# Mutations at the Interface Between a Nanobody and a *Nocardia* Sigma Factor-like Protein

The target is a sigma factor-like helix-turn-helix DNA-binding protein from *Nocardia*; the sequence shown may be one domain of it.

Target sequence: MTRRYSGSRDAGNAAPVRRGGGAPIPNRLGYLGRAGEKAQGWQVSTPGIETLNAAARGERDALAEVARAIQRFAVPYCRARLRGDCGFRAADTVATQVCLDVLAGLFRNGAGSLPFLEVVYPATASRVDEAIRGPHAPGPPRSRPLMQSLCGLERETLLLRVVVGLTSQQTGHALGLSAPEVQRYAHRALNRLRKEMT

Starting nanobody, the first parent, with both chains numbered sequentially: QVQLVESGGGLVQAGGSLRLSCAASGFTGSIIIIYWYRQAPGKEREWVAAIIAGSGVTRYADSVKGRFTISRDNAKNTVYLQMNSLKPEDTAVYYCNVQALSRTASSYDYWGQGTQVTVSA

A model of the two together, with the target as the first chain:
């Protein structure tokens, strides 16, 4: 399944997702104990260069696939960074703005030479940072004390690995780190959070 | 409840102009991209133009570049296709298509019923 789609469910019109419920849904659970299983069965799918080039030319199915891929990254990232007293409304607005920015960039500049996550992550983080620093900065989130113990790379690594669900390799592409460096930052982040929870 | 209504089609001589409109209503998600497509008799539906919501950045099929302009009224949820220097090969039913996203990153798109454009030699 195959994602649910509002409106028409005709795969010929808009459906980028797999066919009905035959394929198992990847297990993206909140527990992090089975990294090997995540690396093998749960890779977050990103658009390839052929799809990105088709999207840059304005092709509808490619644009739809790219928009969904951007939102699979941006929505959980923004929600983790921008929680206000009224739920996720501000975070979801920022995630939509990121999607529009990246798509506009594809139209202006083409797919370029950078991998998808090296484009989407900075676009998302920049918009989130702007929202945090703006004159209407939200108050501290309820989980703020725990995340305050993390340095920038520890926080970002944990967000990408756990909240977004990227592999160590994909996280490395987004952050400019090797997969071993990602593992080390993730390990340090988890140890620091465990200590703070006692 | 989602409605896309195209209008502005008609019969025009080669070299003439038409302006198509697509009025959109009833959306609950965020509109991301609006497209014009066309379908000539006996042929597959083909993409004509696209516009990104917000930024207004556009793309065109090669066959219409320089002759057609897609635009959007920010206040009205209405998209236009200005068609100049029309040729007989532009004869087709023109369709508006909107891609929108839900808050859960589900995507959906909607098609209008189309408006006929006929360009005589």
């Amino acid at each position: 399944m195959t994602r649910r789609y509002s409106g028409s469910r005709d795969a010929g019109n808009a459906a980028p997702v797999r066919r009905g419920g035959g394929a198992p849904i990847p297990n993206r659970l909140g527990y992090l104990g089975r990294a090997g299983e995540k690396a093998q069965g749960w890779q977050v799918s990103t658009p390839g260069i052929e799809t990105l080039n088709a999207a840059a030319r304005g092709e509808r199915d490619a644009l739809a696939e790219v928009a969904r891929a951007i939102q699979r990254f941006a929505v959980p990232y923004c929600r983790a960074r921008l929680r206000g007293d009224c739920g996720f409304r501000a975070a979801d607005t920022v995630a939509t703005q990121v999607c529009l920015d990246v798509l506009a960039g594809l139209f202006r500049n083409g797919a370029g030479s950078l991998p998808f996550l090296e484009v989407v992550y900075p676009a998302t983080a920049s918009r989130v940072d702007e929202a945090i620093r703006g004159p209407h900065a939200p108050g501290p989130p309820r989980s703020r004390p725990l995340m305050q113990s993390l340095c920038g790379l520890e926080r970002e690594t944990l967000l990408l690995r756990v909240v977004v669900g990227l592999t160590s390799q994909q996280t490395g592409h987004a952050l400019g780190l090797s997969a071993p460096e990602v593992q080390r930052y993730a390990h340090r982040a988890l140890n620091r959070l465990r200590k703070e929870m006692t | 409840q989602v409605q896309l209504v195209e209008s502005g089609g008609g019969l025009v001589q080669a070299g003439g102009s038409l302006r198509l409109s697509c009025a959109a209503s009833g959306f609950t998600g965020s509109i991301i991209i609006i497209y014009w497509y066309r379908q000539a008799p006996g042929k597959e539906r083909e993409w004509v133009a696209a516009i990104i919501a917000g930024s207004g950045v556009t793309r065109y099929a090669d066959s219409v570049k320089g002759r057609f302009t897609i635009s959007r009224d920010n206040a009205k949820n209405t998209v236009y296709l200005q068609m100049n220097s029309l040729k007989p090969e532009d004869t087709a039913v023109y369709y508006c298509n909107v891609q929108a996203l839900s808050r859960t990153a589900s995507s959906y798109d909607y098609w209008g019923q189309g408006t006929q454009v006929t360009v005589s030699a």

Both the structures and the effects on binding described here come from computation on modelled interfaces; none has been measured.

## A to S at position 53 and Y to F at position 108

The first variant combines a CDR2 mutation, A to S at position 53, with a CDR3 mutation, Y to F at position 108. In the parent, A53 only grazes target L100, and Y108 has no lasting contact with the target. Predicted binding is essentially unchanged, and the parent is kept. S53 still lies at the edge of L100 and F108 remains unengaged. Both changes are small and fall where little contact exists, which probably explains the neutral result.

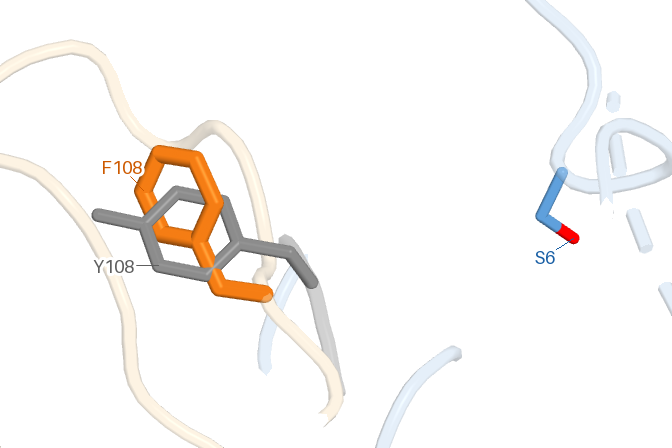
Close-up of Y to F at position 108, with the old side chain in gray, the new one in orange and target residue S6 in blue. Throughout, dashed lines are the polar contacts of just the one model drawn; the description keeps to bonds found in a majority of the models.

## L to D at position 101 and D to W at position 109

Both mutations lie in CDR3. L101 packs against target Q71, while D109 forms a salt bridge with target R60, a helix residue. The variant replaces L with D at position 101 and D with W at position 109. Predicted binding is far weaker, so neither mutation is carried forward. The model finds no reliable placement for the variant, leaving its new contacts unknown. Losing the negative charge opposite R60 is a likely contributor, but the two effects cannot be separated.

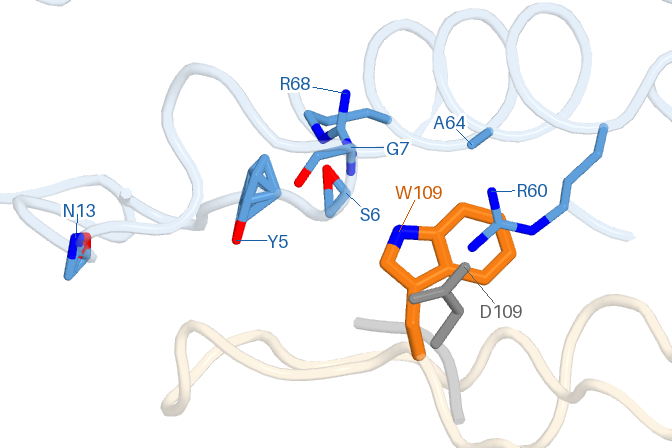
Close-up of D to W at position 109, with target residues Y5, S6, G7, N13, R60, A64 and R68.

## R to I at position 59, N to E at position 97, S to Y at position 107 and D to I at position 109

R59, in CDR2, hydrogen-bonds to the backbone of target A56 and F107 and packs on R57 and F107. The other three positions are in CDR3: N97 makes slight contact with R60, S107 hydrogen-bonds to and packs on R68, and D109 holds its salt bridge with R60. This variant introduces I59, E97, Y107 and I109 together. It is predicted to bind far more weakly, and the parent stands. No dependable pose emerges. Isoleucine can replace neither the polar contacts of R59 nor the charge of D109, a plausible source of the loss, although the share of each mutation is unresolved.

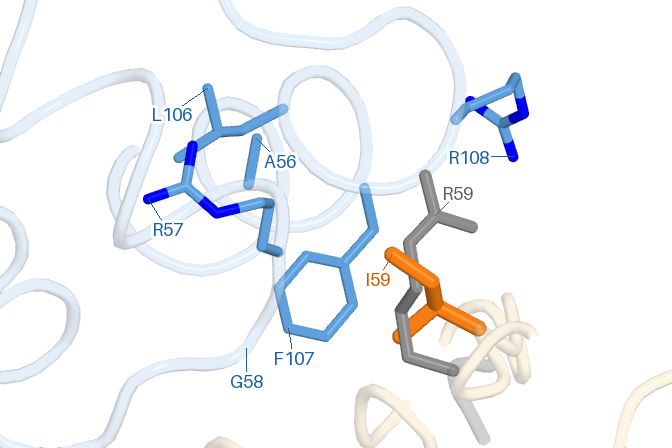
Close-up of R to I at position 59, with target residues A56, R57, G58, L106, F107 and R108.

## S to R at position 30

S30 sits in CDR1, where it lightly touches target T96. The mutation from S to R puts a long, positively charged side chain in place of a small polar one. The variant's predicted binding is weaker than the parent's, and S30 is retained. Because the interface is not modelled with confidence, the arginine cannot be assigned a contact. Its bulk may be poorly accommodated beside T96.

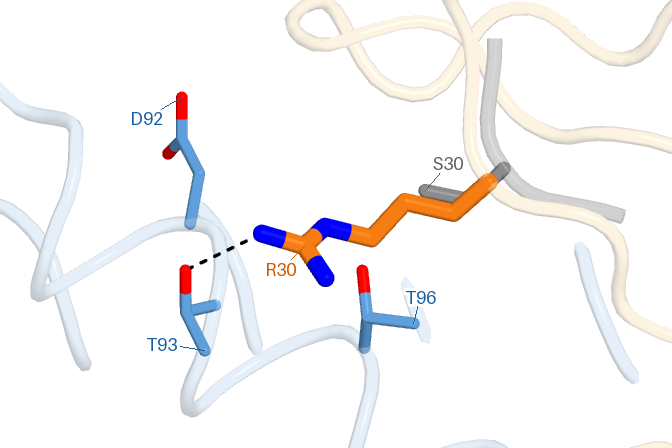
Close-up of S to R at position 30, with target residues D92, T93 and T96.

## I to K at position 52, R to Y at position 103, A to S at position 105 and Y to D at position 110

I52, in CDR2, packs on target L103 and F107. In CDR3, R103 makes marginal contact with R79 and D92, A105 packs on Q71, and Y110 does not steadily touch the target. The variant carries K52, Y103, S105 and D110. Weaker binding is predicted, and all four mutations are set aside. The new arrangement is too uncertain to read. A charged lysine is a poor match for the nonpolar surface beneath I52, which may contribute, but the combined test cannot assign the loss to it.

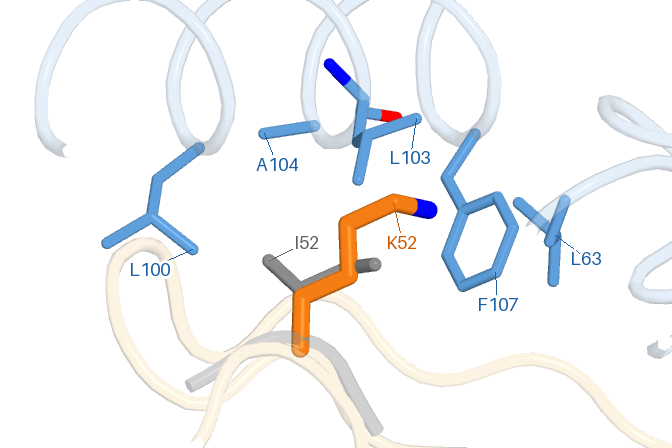
Close-up of I to K at position 52, with the variant laid onto the earlier design's pose and target residues L63, L100, L103, A104 and F107 shown.

## Y to N at position 110

This variant tests a single CDR3 mutation, Y to N at position 110, where the parent's tyrosine has no steady target contact. There is no appreciable change in predicted binding, and the parent remains in place. N110 is also unengaged, but the modelled pose shifts. L101 now packs on target T96 and C99, and the backbone of Y108 hydrogen-bonds to R60, while S107 loses its hydrogen bond and packing with R68. These gains and losses may roughly offset one another.

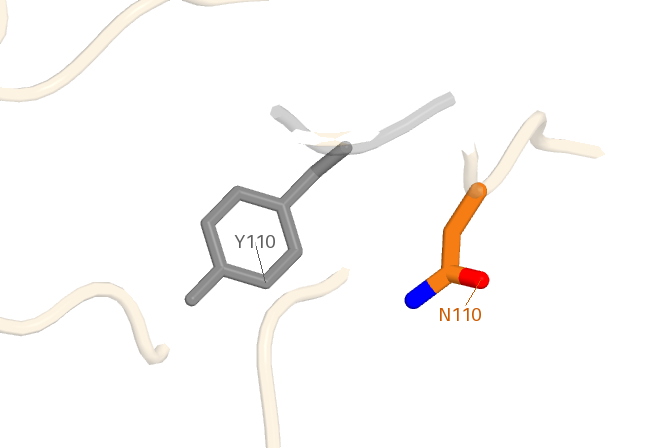
Close-up of Y to N at position 110, with the old binder laid onto the new pose and no target residue close enough to be drawn.

## I to R at position 52

Position 52 is now changed alone, from I to R. The parent's isoleucine packs on target L103 and F107, both on helices. Binding is predicted to be far weaker, and I52 stays. The variant has no trustworthy pose. The probable cause is the replacement of a nonpolar side chain with a charged one against a largely nonpolar patch.

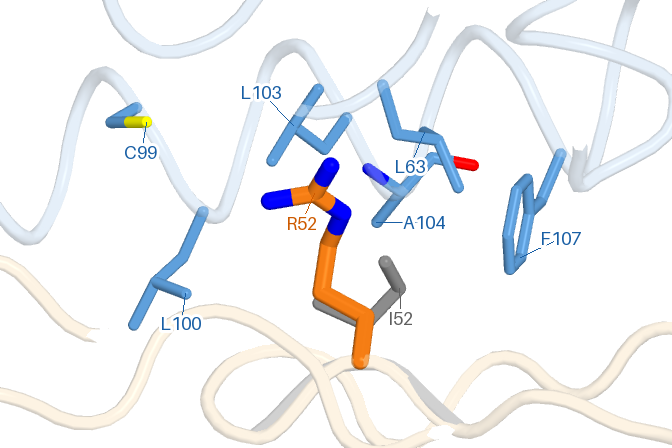
Close-up of I to R at position 52, with the variant laid onto the earlier design's pose and target residues L63, C99, L100, L103, A104 and F107 shown.

## D to Q at position 109

Here D109, the CDR3 partner of target R60 in a salt bridge, becomes Q with no accompanying mutation. Glutamine is polar but uncharged. The predicted result is much weaker binding, so the parent keeps D109. Although the variant's contacts cannot be resolved, the likely explanation is that polarity alone does not compensate for losing the negative charge facing R60.

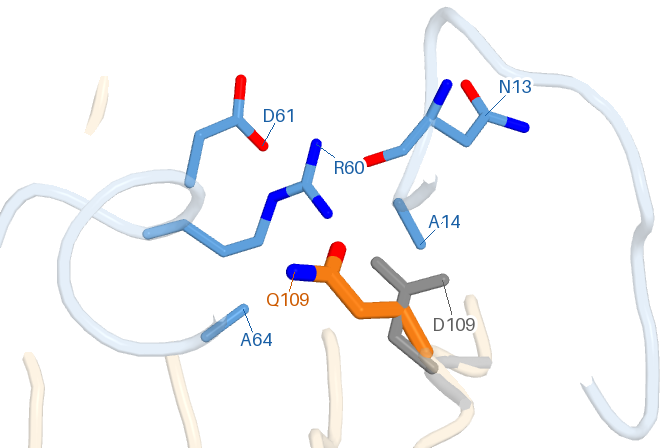
Close-up of D to Q at position 109, with the variant laid onto the earlier design's pose and target residues N13, A14, R60, D61 and A64 shown.

## L to I at position 101

The CDR3 residue L101 packs on target Q71. Mutating L to I at position 101 preserves its size and nonpolar character but changes its shape. Predicted binding is far stronger, and this variant becomes the parent. I101 packs on A67, R68 and Q71. Elsewhere, I32 adds packing on L103 and A105 on R72, although binder R103 now lies near the like-charged R79. The branched side chain may suit this surface better, in keeping with its wider contacts.

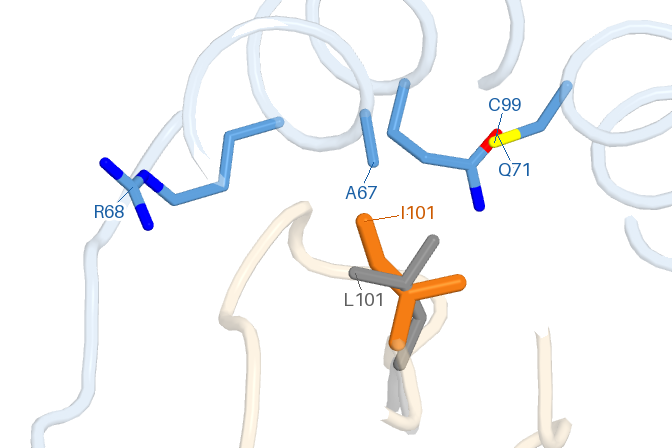
Close-up of L to I at position 101, with target residues A67, R68, Q71 and C99.

## Q to S at position 99 and S to E at position 106

Two further CDR3 mutations are made in the new parent. Q99 hydrogen-bonds to the backbone of target R60 and packs on A64; S106 has no steady target contact. They become S99 and E106. The pair gives stronger predicted binding, and both mutations are carried forward. S99 only brushes R60 and E106 remains without a steady contact, while D109 adds packing on R60 elsewhere in the loop. These contacts do not clearly explain the improvement, nor do they show which mutation matters more.

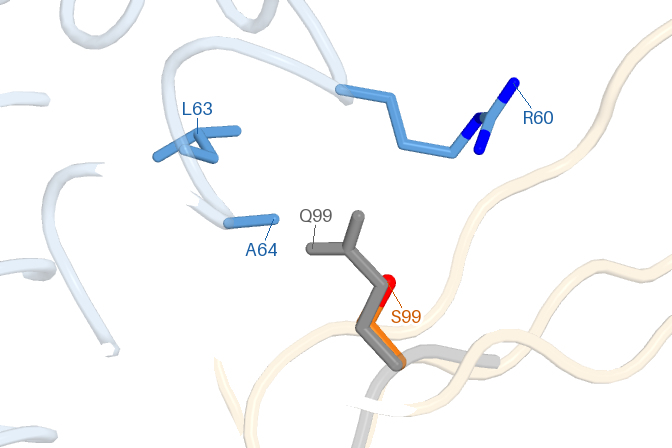
Close-up of Q to S at position 99, with target residues R60, L63 and A64.

## S to Y at position 30 and S to L at position 102

In the current parent, S30 hydrogen-bonds to and packs on target T96, whereas S102, in CDR3, makes only slight contact with Q71. The variant introduces Y30 and L102. It is predicted to bind far more weakly, and both serines are retained. Y30 has only marginal contact with D92 and T96, and L102 still just reaches Q71. The pose moves, costing I32 its packing on L103, Y37 its hydrogen bond to R60 and I52 its packing on A104. The larger side chains may disturb the fit, though their effects are not separated.

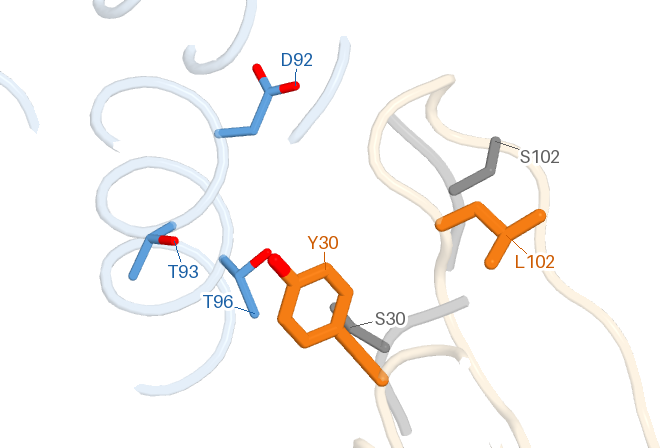
Close-up of S to Y at position 30 and S to L at position 102, with target residues D92, T93 and T96.

## R to P at position 103

R103, in CDR3, packs on target D92 but also lies near R79, which carries the same charge. The single mutation from R to P removes the binder's charge. Predicted binding is about equal to the parent's, which is left unchanged. P103 still packs on D92 in a shifted pose. Relief from the like charge of R79 may balance the loss of a positive charge near D92.

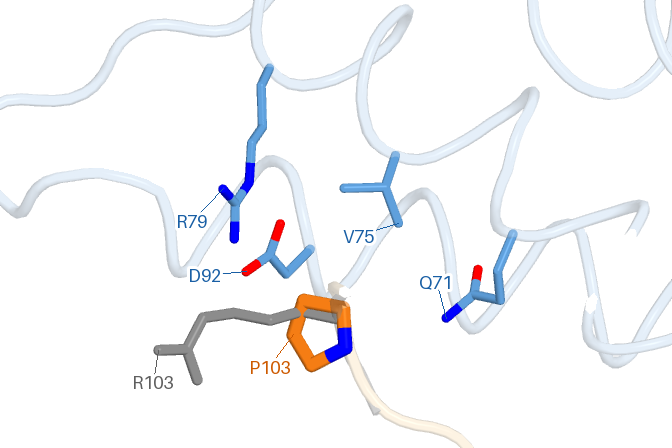
Close-up of R to P at position 103, with target residues Q71, V75, R79 and D92.

## A to L at position 50, R to A at position 59, N to S at position 97 and A to P at position 105

A50 and R59 belong to CDR2. The first packs on target F107; the second also packs there and hydrogen-bonds to the backbone of A56 and F107. In CDR3, N97 lightly touches R60, and A105 packs on Q71 and R72. The variant contains L50, A59, S97 and P105. Its predicted binding is far weaker, and the parent is kept.

L50 and A59 still pack on F107, but the hydrogen bonds of R59 disappear and P105 loses steady contact. S97, S99 and the backbone of V98 gain hydrogen bonds to R60. Even so, the shifted pose loses I32 packing on L103, the Y37 hydrogen bond to R60 and I52 packing on A104. The lost contacts plausibly outweigh the gains, without identifying one responsible mutation.

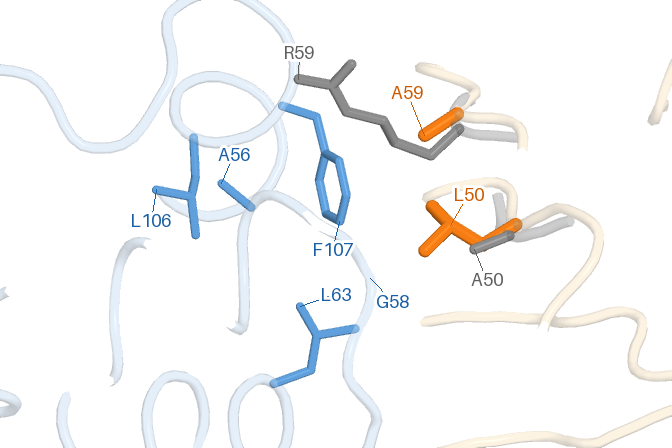
Close-up of R to A at position 59 and A to L at position 50, with target residues A56, G58, L63, L106 and F107.

## I to S at position 32, I to Y at position 33, Y to F at position 35 and S to D at position 102

Three of these mutations fall in CDR1. I32 packs on target L100 and L103, I33 on L63 and L103, and Y35 on R60 and L63. The fourth replaces S102 in CDR3, which barely reaches Q71. With S32, Y33, F35 and D102 in place, predicted binding is far weaker, and none is adopted. No reliable interface is modelled. Polar S32 is less suited than isoleucine to the leucine surface, a possible contributor within an unresolved combination.

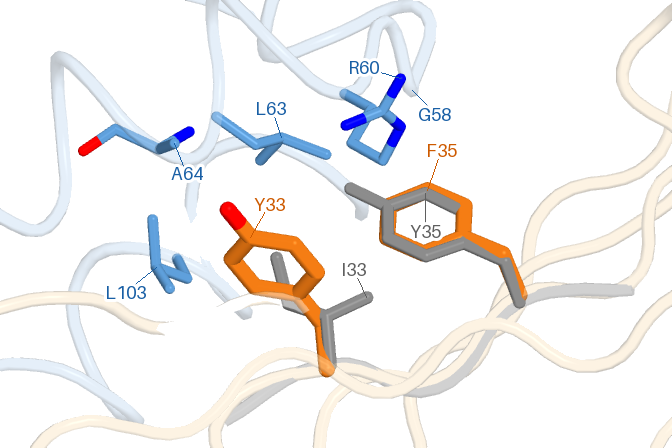
Close-up of I to Y at position 33 and Y to F at position 35, with the variant laid onto the earlier design's pose and target residues G58, R60, L63, A64 and L103 shown.

## I to V at position 33, I to V at position 52, V to A at position 57 and R to P at position 103

This variant trims three nonpolar side chains and revisits position 103. I33 packs on target L63 and L103; I52 on L103, A104 and F107; and V57 on A104, F107 and R108. R103 packs on D92 near R79. The replacements are V33, V52, A57 and P103. Predicted binding is stronger, and the variant becomes the parent.

V33 makes only light contact with L63 and L103, but V52 also reaches L100, while A57 and P103 keep their predecessors' contacts. The pose shifts and A105 no longer packs on R72. Smaller nonpolar side chains may allow a better overall fit. P103 alone was neutral in the same parent, so it does not by itself account for the gain; the other three remain unseparated.

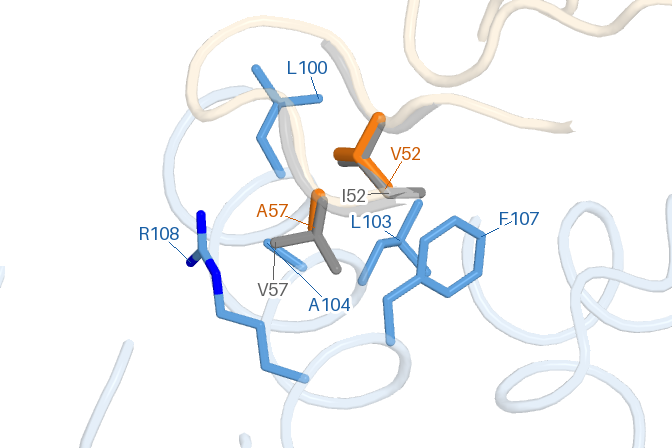
Close-up of I to V at position 52 and V to A at position 57, with the old binder laid onto the new pose and target residues L100, L103, A104, F107 and R108 shown.

## The resulting design

The last variant is the best overall, with far stronger predicted binding than the starting nanobody. It combines V33, V52, A57, S99, I101, P103 and E106.

Final nanobody: QVQLVESGGGLVQAGGSLRLSCAASGFTGSIIVIYWYRQAPGKEREWVAAIVAGSGATRYADSVKGRFTISRDNAKNTVYLQMNSLKPEDTAVYYCNVSAISPTAESYDYWGQGTQVTVSA

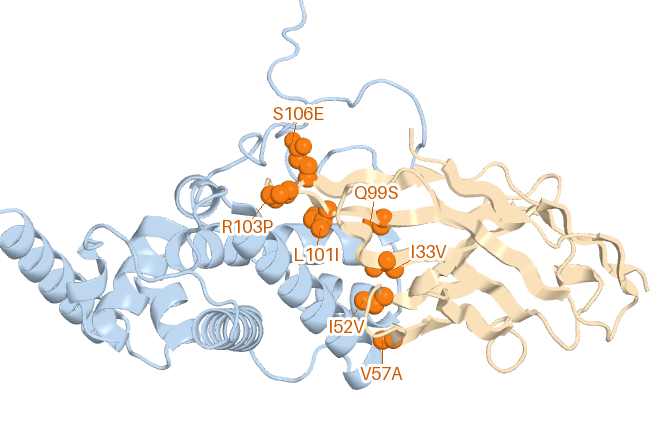
The whole final complex, with the target in pale blue, the binder in pale orange and the side chains that differ from the start as orange spheres.

## What this target wants from a binder

The predictions favor a nonpolar CDR1 and CDR2 surface against target L100, L103, A104 and F107. Position 52 is central: isoleucine and valine are accommodated, whereas arginine alone is strongly unfavorable. I32 and a small nonpolar residue at position 57 also contribute to this surface in the final model.

Position 109 needs a negative charge opposite target R60; even polar, uncharged glutamine is predicted to be much worse. At position 101, the predictions favor isoleucine over leucine, packed against A67, R68 and Q71. Small, polar S30 suits the site beside T96 better than arginine, and tyrosine also fares badly there, though only in combination with another mutation.

R59 is worth keeping for its hydrogen bonds to the backbone of A56 and F107, but both tests of its loss included other changes. Position 103 tolerates proline, and position 110 tolerates asparagine. The benefits of S99 and E106 remain joint and largely unexplained. Above all, the predictions advise against placing positive charge in the nonpolar patch or removing the negative charge that faces R60.